The target is a bacterial TetR family transcriptional regulator.

Target sequence: MVRPQEFNTAEVLDKALGLFLRKGFEATSMSDLLAATGLSRSSLYAAFGGKRDLFLAAFDAYRAERTAALNRSLDSRPARAAIEAFFRSIIDTAHGREPSCGCMSTNQAVELAPHDAGIRERIAADFQAIEDAFCRTIARGQAEGSIAPARDARAIARLLVVAFPGFQVMVRAGADPVRLDAALKELLTLLGEVPFRPAV

Starting nanobody, numbered sequentially along the chain: QVQLVESGGGLVQPGGSLRLSCAASGFSIIFFSMNWYRQVPGQGLEWVTSILLDIAILYADSVKGRFTVSRDNPKSTVSLQMNSLKPEDTGVYYCMAERGVNQPEEHWGQGTQVTVSS

Predicted complex (target, then binder):
């Protein structure tokens, strides 16, 4: 007979996610996870299966929250400003006092995706969801006049999806924020040189 | 028990500074987007700033450049540094933690009063 669950699953996933984000998958030991979560080895295995299964559960919860946060961020402002704020926020972590842990999706695209089909599928779905969000936002900006209509919204979105992991990796690697600011300026020219004003 | 408690409010002269703190207990904030709102006299609840997980920090145009928000996940705290305060910044400041897609989980603090007056 299996004992009833005696822990908060969300709280366990929060603790595990924090470790995986800081240390990565391979460098995080089961001992680290037991210490951080407060679970016995038997409880952790019974609830989640093992290290990889716990990682996937934490990663999937993170991805869901990140997607919701991304959509809220992009929907809350004029489209051009929303896209700029997204990238500016990444660069601003380079000015912070704390070391950047990066983005879990970007980090795992490098660490595990080359060797794990399940991670690869999740990363592909992640980047597709981000591309779709950018595309929708760019199309909105073109309709409201804050983004120039000359370039195809999907094409711009695909470039942005490629660019943001580049910024994440560069920030994590300690790149000069001045260089990143300059690169962002060039990237944003894809949206037009100045705020577009509709004919109406 | 899940709880958010704001602190650091007070009376300050125009041009002054205050630092608000929001302490979470009973949950980890790592999966939450953390927000500051304010209730301005004579107006509704106004969004001030958000830390959206590890994705973005957003500011209302009225506070951009003057306010800085940060989070300390190990300590489960969020801070709002408010500089160059104006009388228009007067209000009750609320910390709010949110997560979820279909059934969003929201936790609100009790608020802390900020008064900017000469």

Every structure and effect described here comes from a predictive model, with no measurement of binding.

The first candidate changes leucine 52 to glycine in CDR2 and arginine 99 to lysine in CDR3. Leu52 packs against the target's Ser73, and Arg99 forms salt bridges with its Asp14 and Glu65. The candidate is a poorer predicted binder, so the starting design remains the incumbent, the best so far. The model cannot place the variant reliably. Glycine removes a packing surface and lysine offers fewer hydrogen bonds than arginine, so either could be responsible.

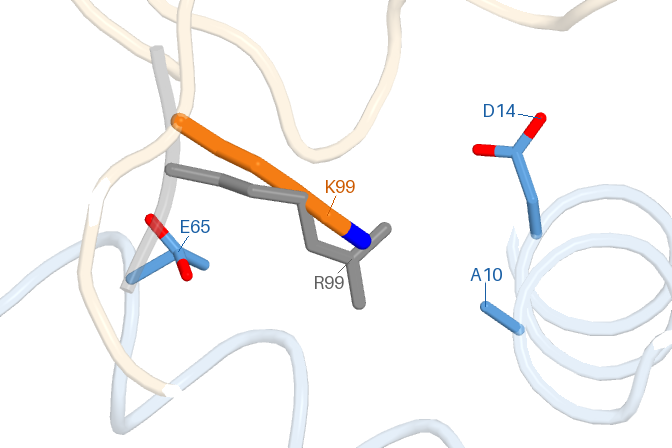
Arginine 99 to lysine near the target's Asp14 and Glu65, with the old side chain gray, the new one orange and target residues blue. The close-ups each come from a single predicted structure, whose polar contacts are dashed; the text counts only contacts that most of the models share.

Next come aspartate 54 to glutamate and leucine 58 to arginine, both in CDR2. Asp54 packs on and hydrogen-bonds to the target's Tyr62, while Leu58 only grazes the region around its Arg77. By the model, this candidate is less likely to bind, and its position is uncertain. The longer acid may overshoot its partner, or the new arginine may be repelled by Arg77.

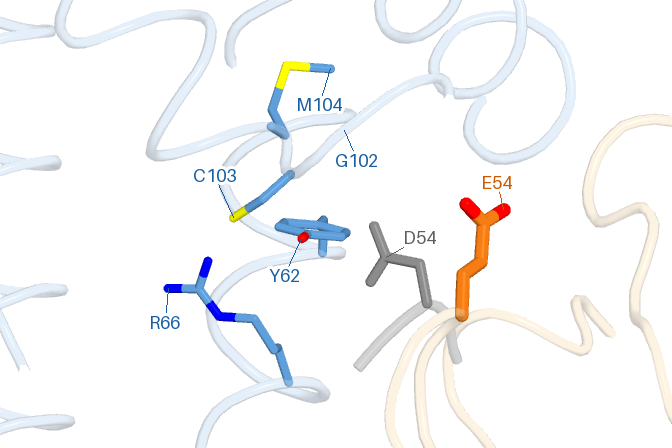
Aspartate 54 to glutamate, with the target's Tyr62, Arg66 and Met104.

Another candidate changes isoleucine 55 to alanine. This CDR2 residue lies against the target's Arg66, Leu70 and Phe86, and its backbone bonds to Ser89. The modelled interface deteriorates, and no dependable pose emerges. A methyl group is probably too small to cover this largely hydrophobic patch.

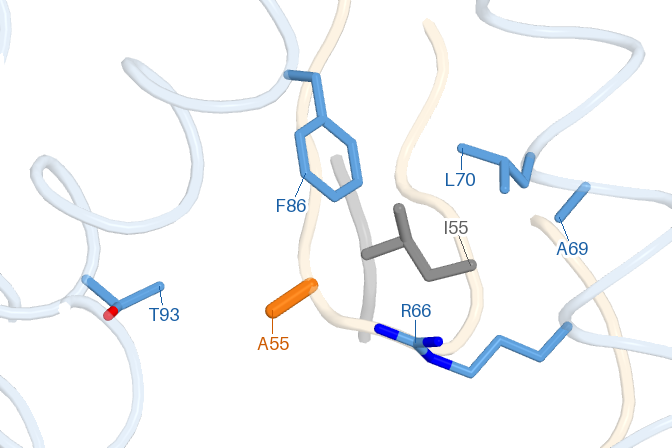
Isoleucine 55 to alanine, laid onto the earlier pose beside the target's Arg66, Leu70 and Phe86.

Aspartate 54 to tryptophan is then paired with leucine 58 to serine, altering the partner of the target's Tyr62 and a peripheral contact. The result is a poorer predicted binder, again without a settled placement. A bulky indole may not fit where the small acid sits, though the serine could also contribute.

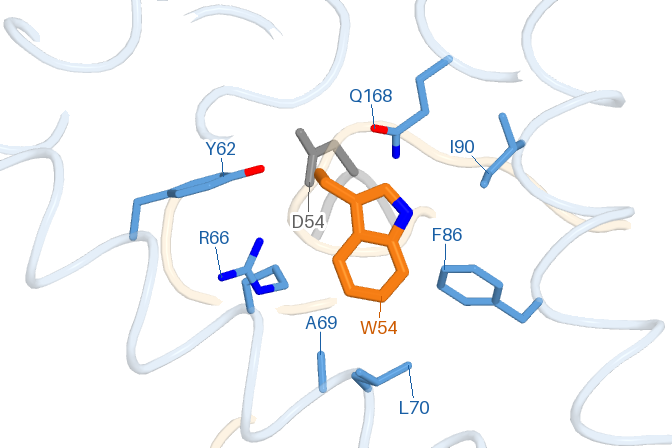
Aspartate 54 to tryptophan among the target's Tyr62, Arg66 and Phe86.

In CDR3, a candidate changes glycine 100 to leucine and asparagine 102 to isoleucine. Gly100 only brushes the target's Glu65 and Ala68, and Asn102 has no lasting contact. The modelled interface improves, and this becomes the incumbent. Leu100 packs on the target's Ala68 and Ile102 on its Ala61, while the backbone of binder residues 100 to 102 hydrogen-bonds to Glu65. The binder's Ser33 loses its bond to the target's Arg72. Helix alanines leave room for nonpolar partners, which plausibly steady the loop, but the mutations cannot be credited separately.

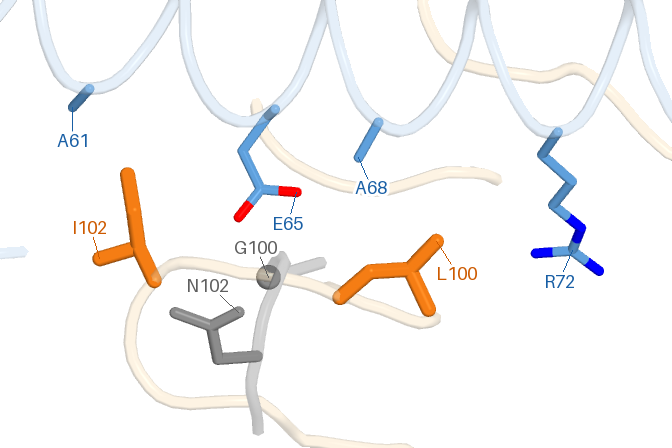
Glycine 100 to leucine and asparagine 102 to isoleucine along the target's Ala61, Glu65 and Ala68.

Isoleucine 55 to phenylalanine and leucine 100 to arginine follow, replacing residues that rest on the target's Leu70 patch and Ala68, respectively. The model rates this candidate less likely to bind. Phe55 keeps the old contacts and adds the target's Ala69, but Arg100 lies against its Arg72, and the binder's Asp54 loses a salt bridge to Arg66. Repulsion between the arginines is a reasonable suspect.

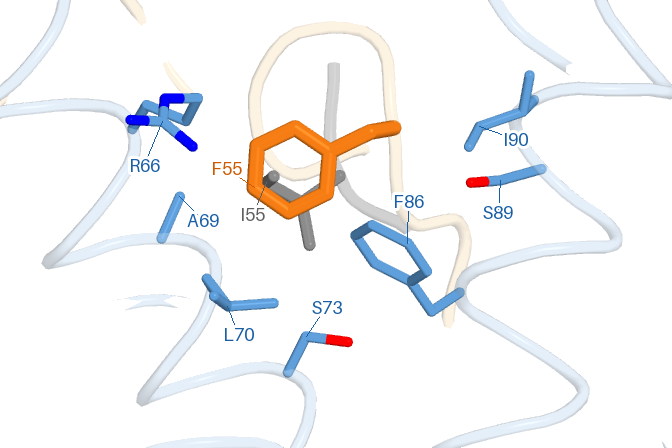
Isoleucine 55 to phenylalanine, with the target's Arg66, Ala69, Leu70 and Phe86.

In CDR1, serine 28, which touches the target's Asp14, goes to threonine. Predicted binding is essentially unchanged, and the incumbent stands. Thr28 hydrogen-bonds to the backbone of Asp14, apparently with little net benefit.

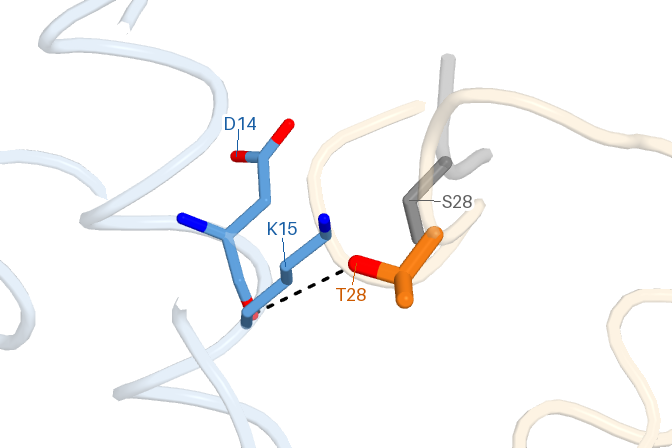
Serine 28 to threonine beside the target's Asp14 and Lys15.

The next mutation is alanine 56 to leucine, at a CDR2 position in faint contact with the target's Ser73 and Ser89. This candidate is a better predicted binder and takes over as the incumbent. Leu56 reaches the target's Phe86, and the nanobody shifts. Its Ile30 and the backbone of its Asp54 now engage the target's Tyr62, while its Leu52 and Ile55 give up packing on Ser73 and Leu70. Leucine against an aromatic ring likely helps, although the new pose may matter as much.

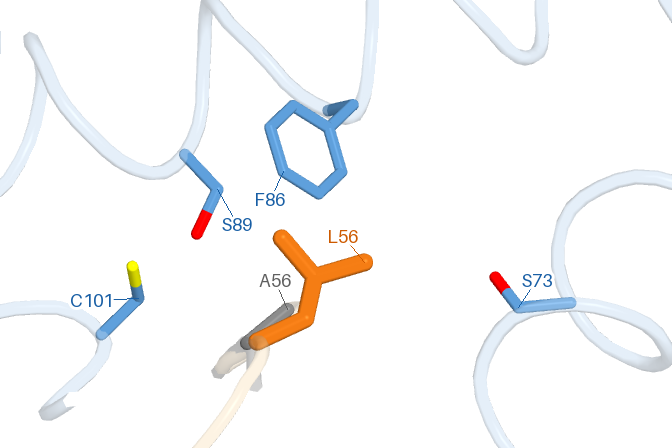
Alanine 56 to leucine near the target's Phe86 and Ser89, with the old binder laid onto the new pose.

Aspartate 54 to phenylalanine is tried alone. In the incumbent, Asp54 forms a salt bridge with the target's Arg66, bonds to Tyr62 and the backbone of Met104, and packs on Gly102 and Cys103. The modelled interface deteriorates sharply. Phe54 keeps only the packing on Tyr62, and the pose moves. Taken with the glutamate and tryptophan candidates, this suggests a site that needs both the charge and the short reach of aspartate.

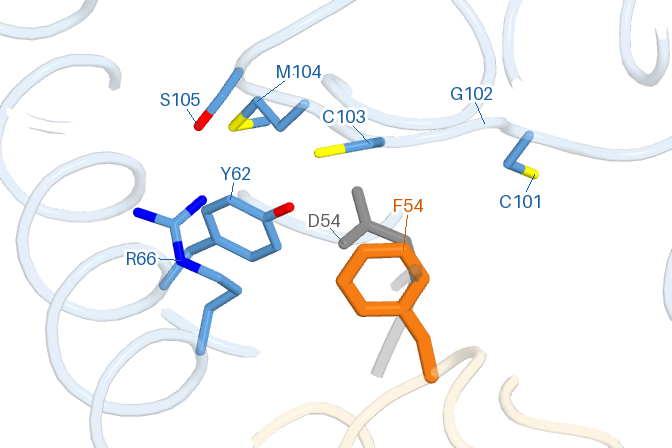
Aspartate 54 to phenylalanine, with the target's Tyr62, Arg66 and Met104.

A further candidate combines phenylalanine 31 to methionine in CDR1 with leucine 52 to phenylalanine. Phe31 spans the target's Leu13, Asp14, Leu17, Ala61, Tyr62 and Glu65, whereas Leu52 now hardly reaches the target. By the model, binding is about as likely as before, so neither mutation is kept. Met31 lets go of Leu13 and Glu65, Phe52 packs on the target's Arg72 and Ser73, and the binder's Ile30 and Asp54 lose contacts with Tyr62. Gains and losses may cancel.

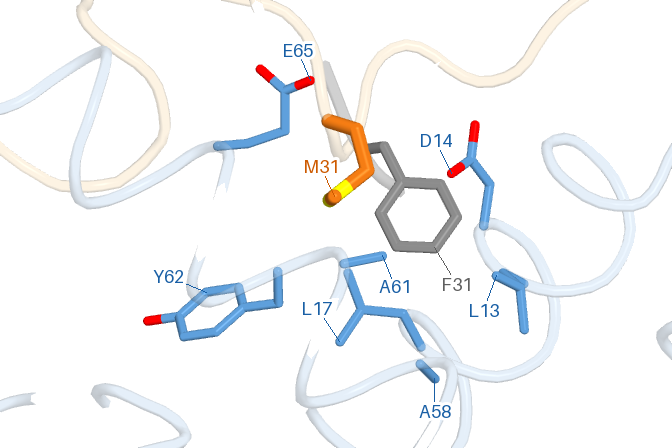
Phenylalanine 31 to methionine, facing the target's Leu17, Ala61 and Tyr62.

Leucine 100 to proline alters a residue that packs on the target's Ala68, Ala69 and Arg72 and bonds through its backbone to Glu65. A poorer predicted binder results. Pro100 barely meets Glu65, and the pose shifts. Proline has no amide hydrogen to donate and cannot reach as far as leucine, which probably explains the loss.

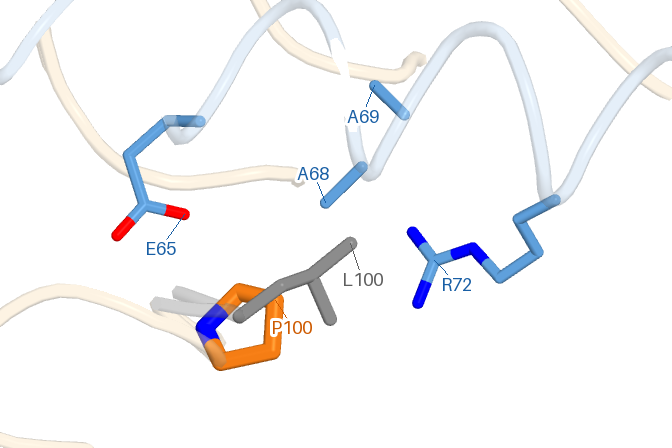
Leucine 100 to proline opposite the target's Glu65, Ala68 and Arg72.

Also in CDR3, glutamate 98 to glutamine is combined with arginine 99 to histidine. Glu98 forms a salt bridge with the target's Arg72, and Arg99 here packs on its Glu65. The model finds this candidate far less likely to bind. Gln98 scarcely contacts Arg72, although His99 keeps Glu65 and hydrogen-bonds to Asp14. The nanobody moves, and CDR1 loses packing. Removing charges that complement the target is the likely cause, with the share of each unknown.

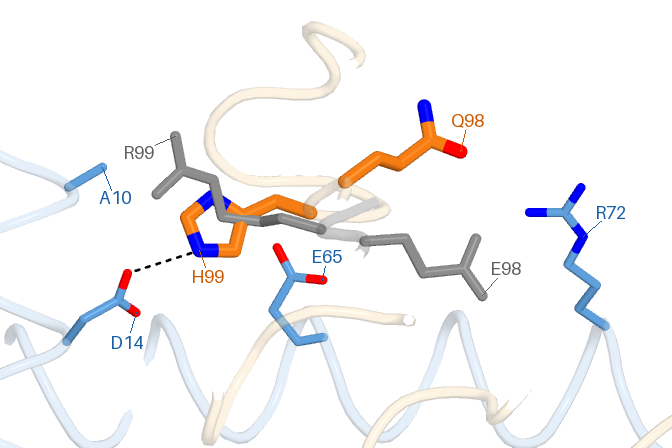
Glutamate 98 to glutamine and arginine 99 to histidine, with the target's Asp14, Glu65 and Arg72.

The same partner of the target's Arg72 is then changed alone, glutamate 98 to aspartate. The modelled interface holds about level, and the incumbent is retained. Asp98 preserves the salt bridge, suggesting that charge matters more than length here.

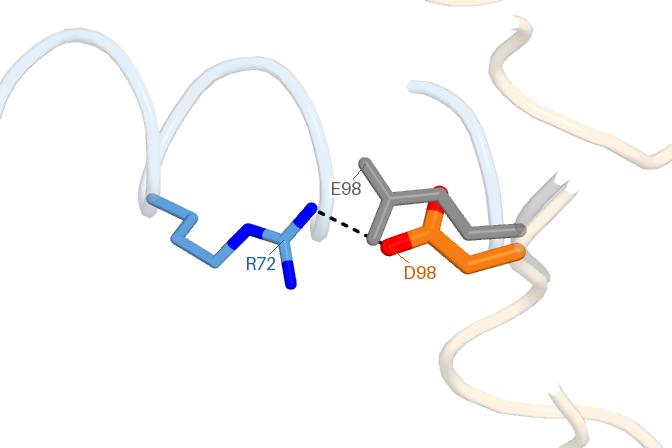
Glutamate 98 to aspartate beside the target's Arg72.

Two earlier mutations now meet: phenylalanine 31 to methionine and isoleucine 55 to phenylalanine. Phe31 covers the patch around the target's Leu17 and Tyr62, and Ile55 touches its Arg66 and Phe86. The pair gives a better predicted binder, the new incumbent. Met31 keeps Asp14, Leu17, Ala61 and Tyr62, while Phe55 lies along Arg66, Ala69 and Leu70, leaving Phe86 to the binder's Leu56. Fuller coverage of this helix may outweigh the loss of Asp54's salt bridge to Arg66, so that bridge is apparently not essential. Neither mutation is tested alone, and neither brought a gain in its earlier pairing, so context seems to matter.

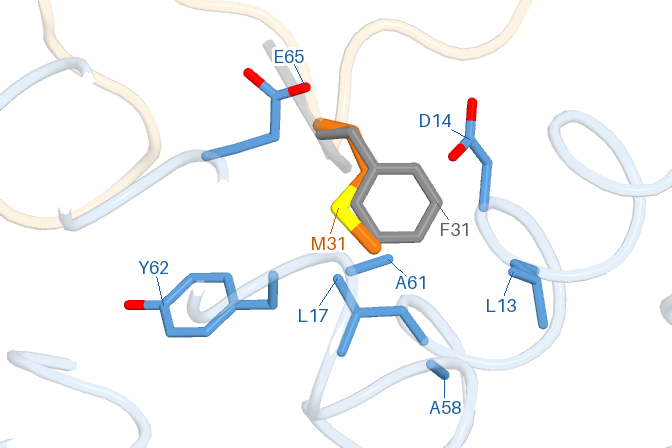
Phenylalanine 31 to methionine, with the target's Asp14, Leu17, Ala61 and Tyr62.

Valine 101 to lysine comes with isoleucine 102 to asparagine. These CDR3 residues pack on the target's Ala64 and Ala61, respectively, and both bond to Glu65 through the backbone. The modelled interface deteriorates. Lys101 keeps the valine's contacts and adds Ala68, but Asn102 makes no stable contact, as in the starting design. Losing the hold at position 102 is the more evident explanation.

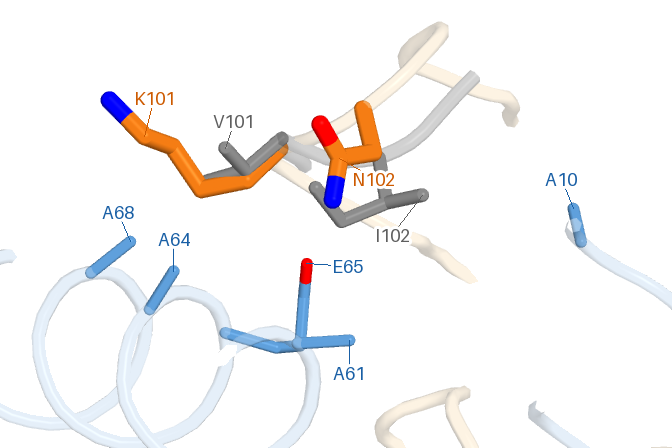
Valine 101 to lysine and isoleucine 102 to asparagine near the target's Ala61, Ala64 and Glu65.

Isoleucine 30 to phenylalanine in CDR1 is paired with leucine 53 to threonine in CDR2. Ile30 packs on the target's Asp14, Leu17 and Leu21, and Leu53 on its Tyr62, Glu65 and Arg66. This is a much poorer predicted binder. Phe30 trades Leu17 for Gly18, Thr53 barely reaches the leucine's partners, and the binder's Phe55 leaves Arg66, Ala69 and Leu70. The small, polar threonine may leave a gap, though the larger ring at position 30 could also disturb the fit.

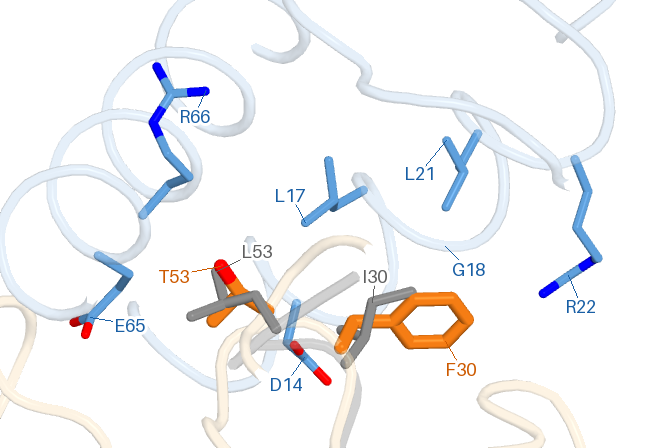
Isoleucine 30 to phenylalanine and leucine 53 to threonine, with the target's Leu17, Leu21, Glu65 and Arg66.

The best design overall carries Met31, Phe55, Leu56, Leu100 and Ile102. It is a far better predicted binder than the starting nanobody, and the model is confident of its interface.

Final sequence: QVQLVESGGGLVQPGGSLRLSCAASGFSIIMFSMNWYRQVPGQGLEWVTSILLDFLILYADSVKGRFTVSRDNPKSTVSLQMNSLKPEDTGVYYCMAERLVIQPEEHWGQGTQVTVSS

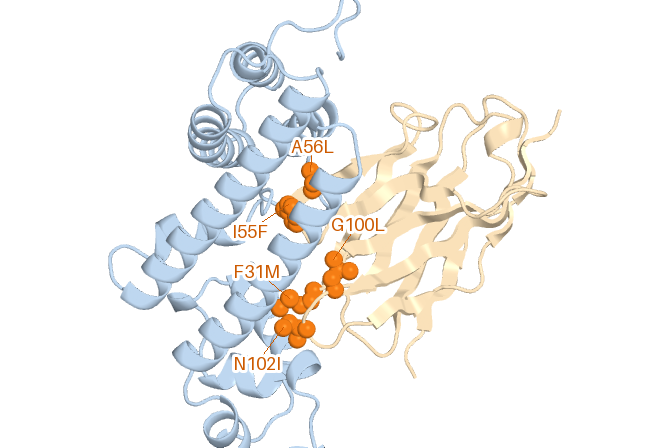
The final complex, with the target pale blue, the binder pale orange and side chains that differ from the start as orange spheres.

The predictions favor a binder that lays nonpolar side chains along the target's helices. Ile30 and Met31 cover the target's Leu17 region, Leu53 meets Tyr62, Phe55 lies on Ala69 and Leu70, and Leu56 reaches Phe86. In CDR3, aliphatic residues at 100 to 102 suit the target's Ala61, Ala64 and Ala68 while their backbone bonds to Glu65. The favored polar partners are aspartate at 54 by the target's Tyr62, either acid at 98 for Arg72, and arginine at 99 for Asp14.

The model disfavors phenylalanine at 54, alanine at 55 and proline at 100. With less certainty, because these mutations come in pairs, it also argues against a positive charge facing the target's Arg72, removing the charges at 98 and 99, and small polar residues at 53 or 102.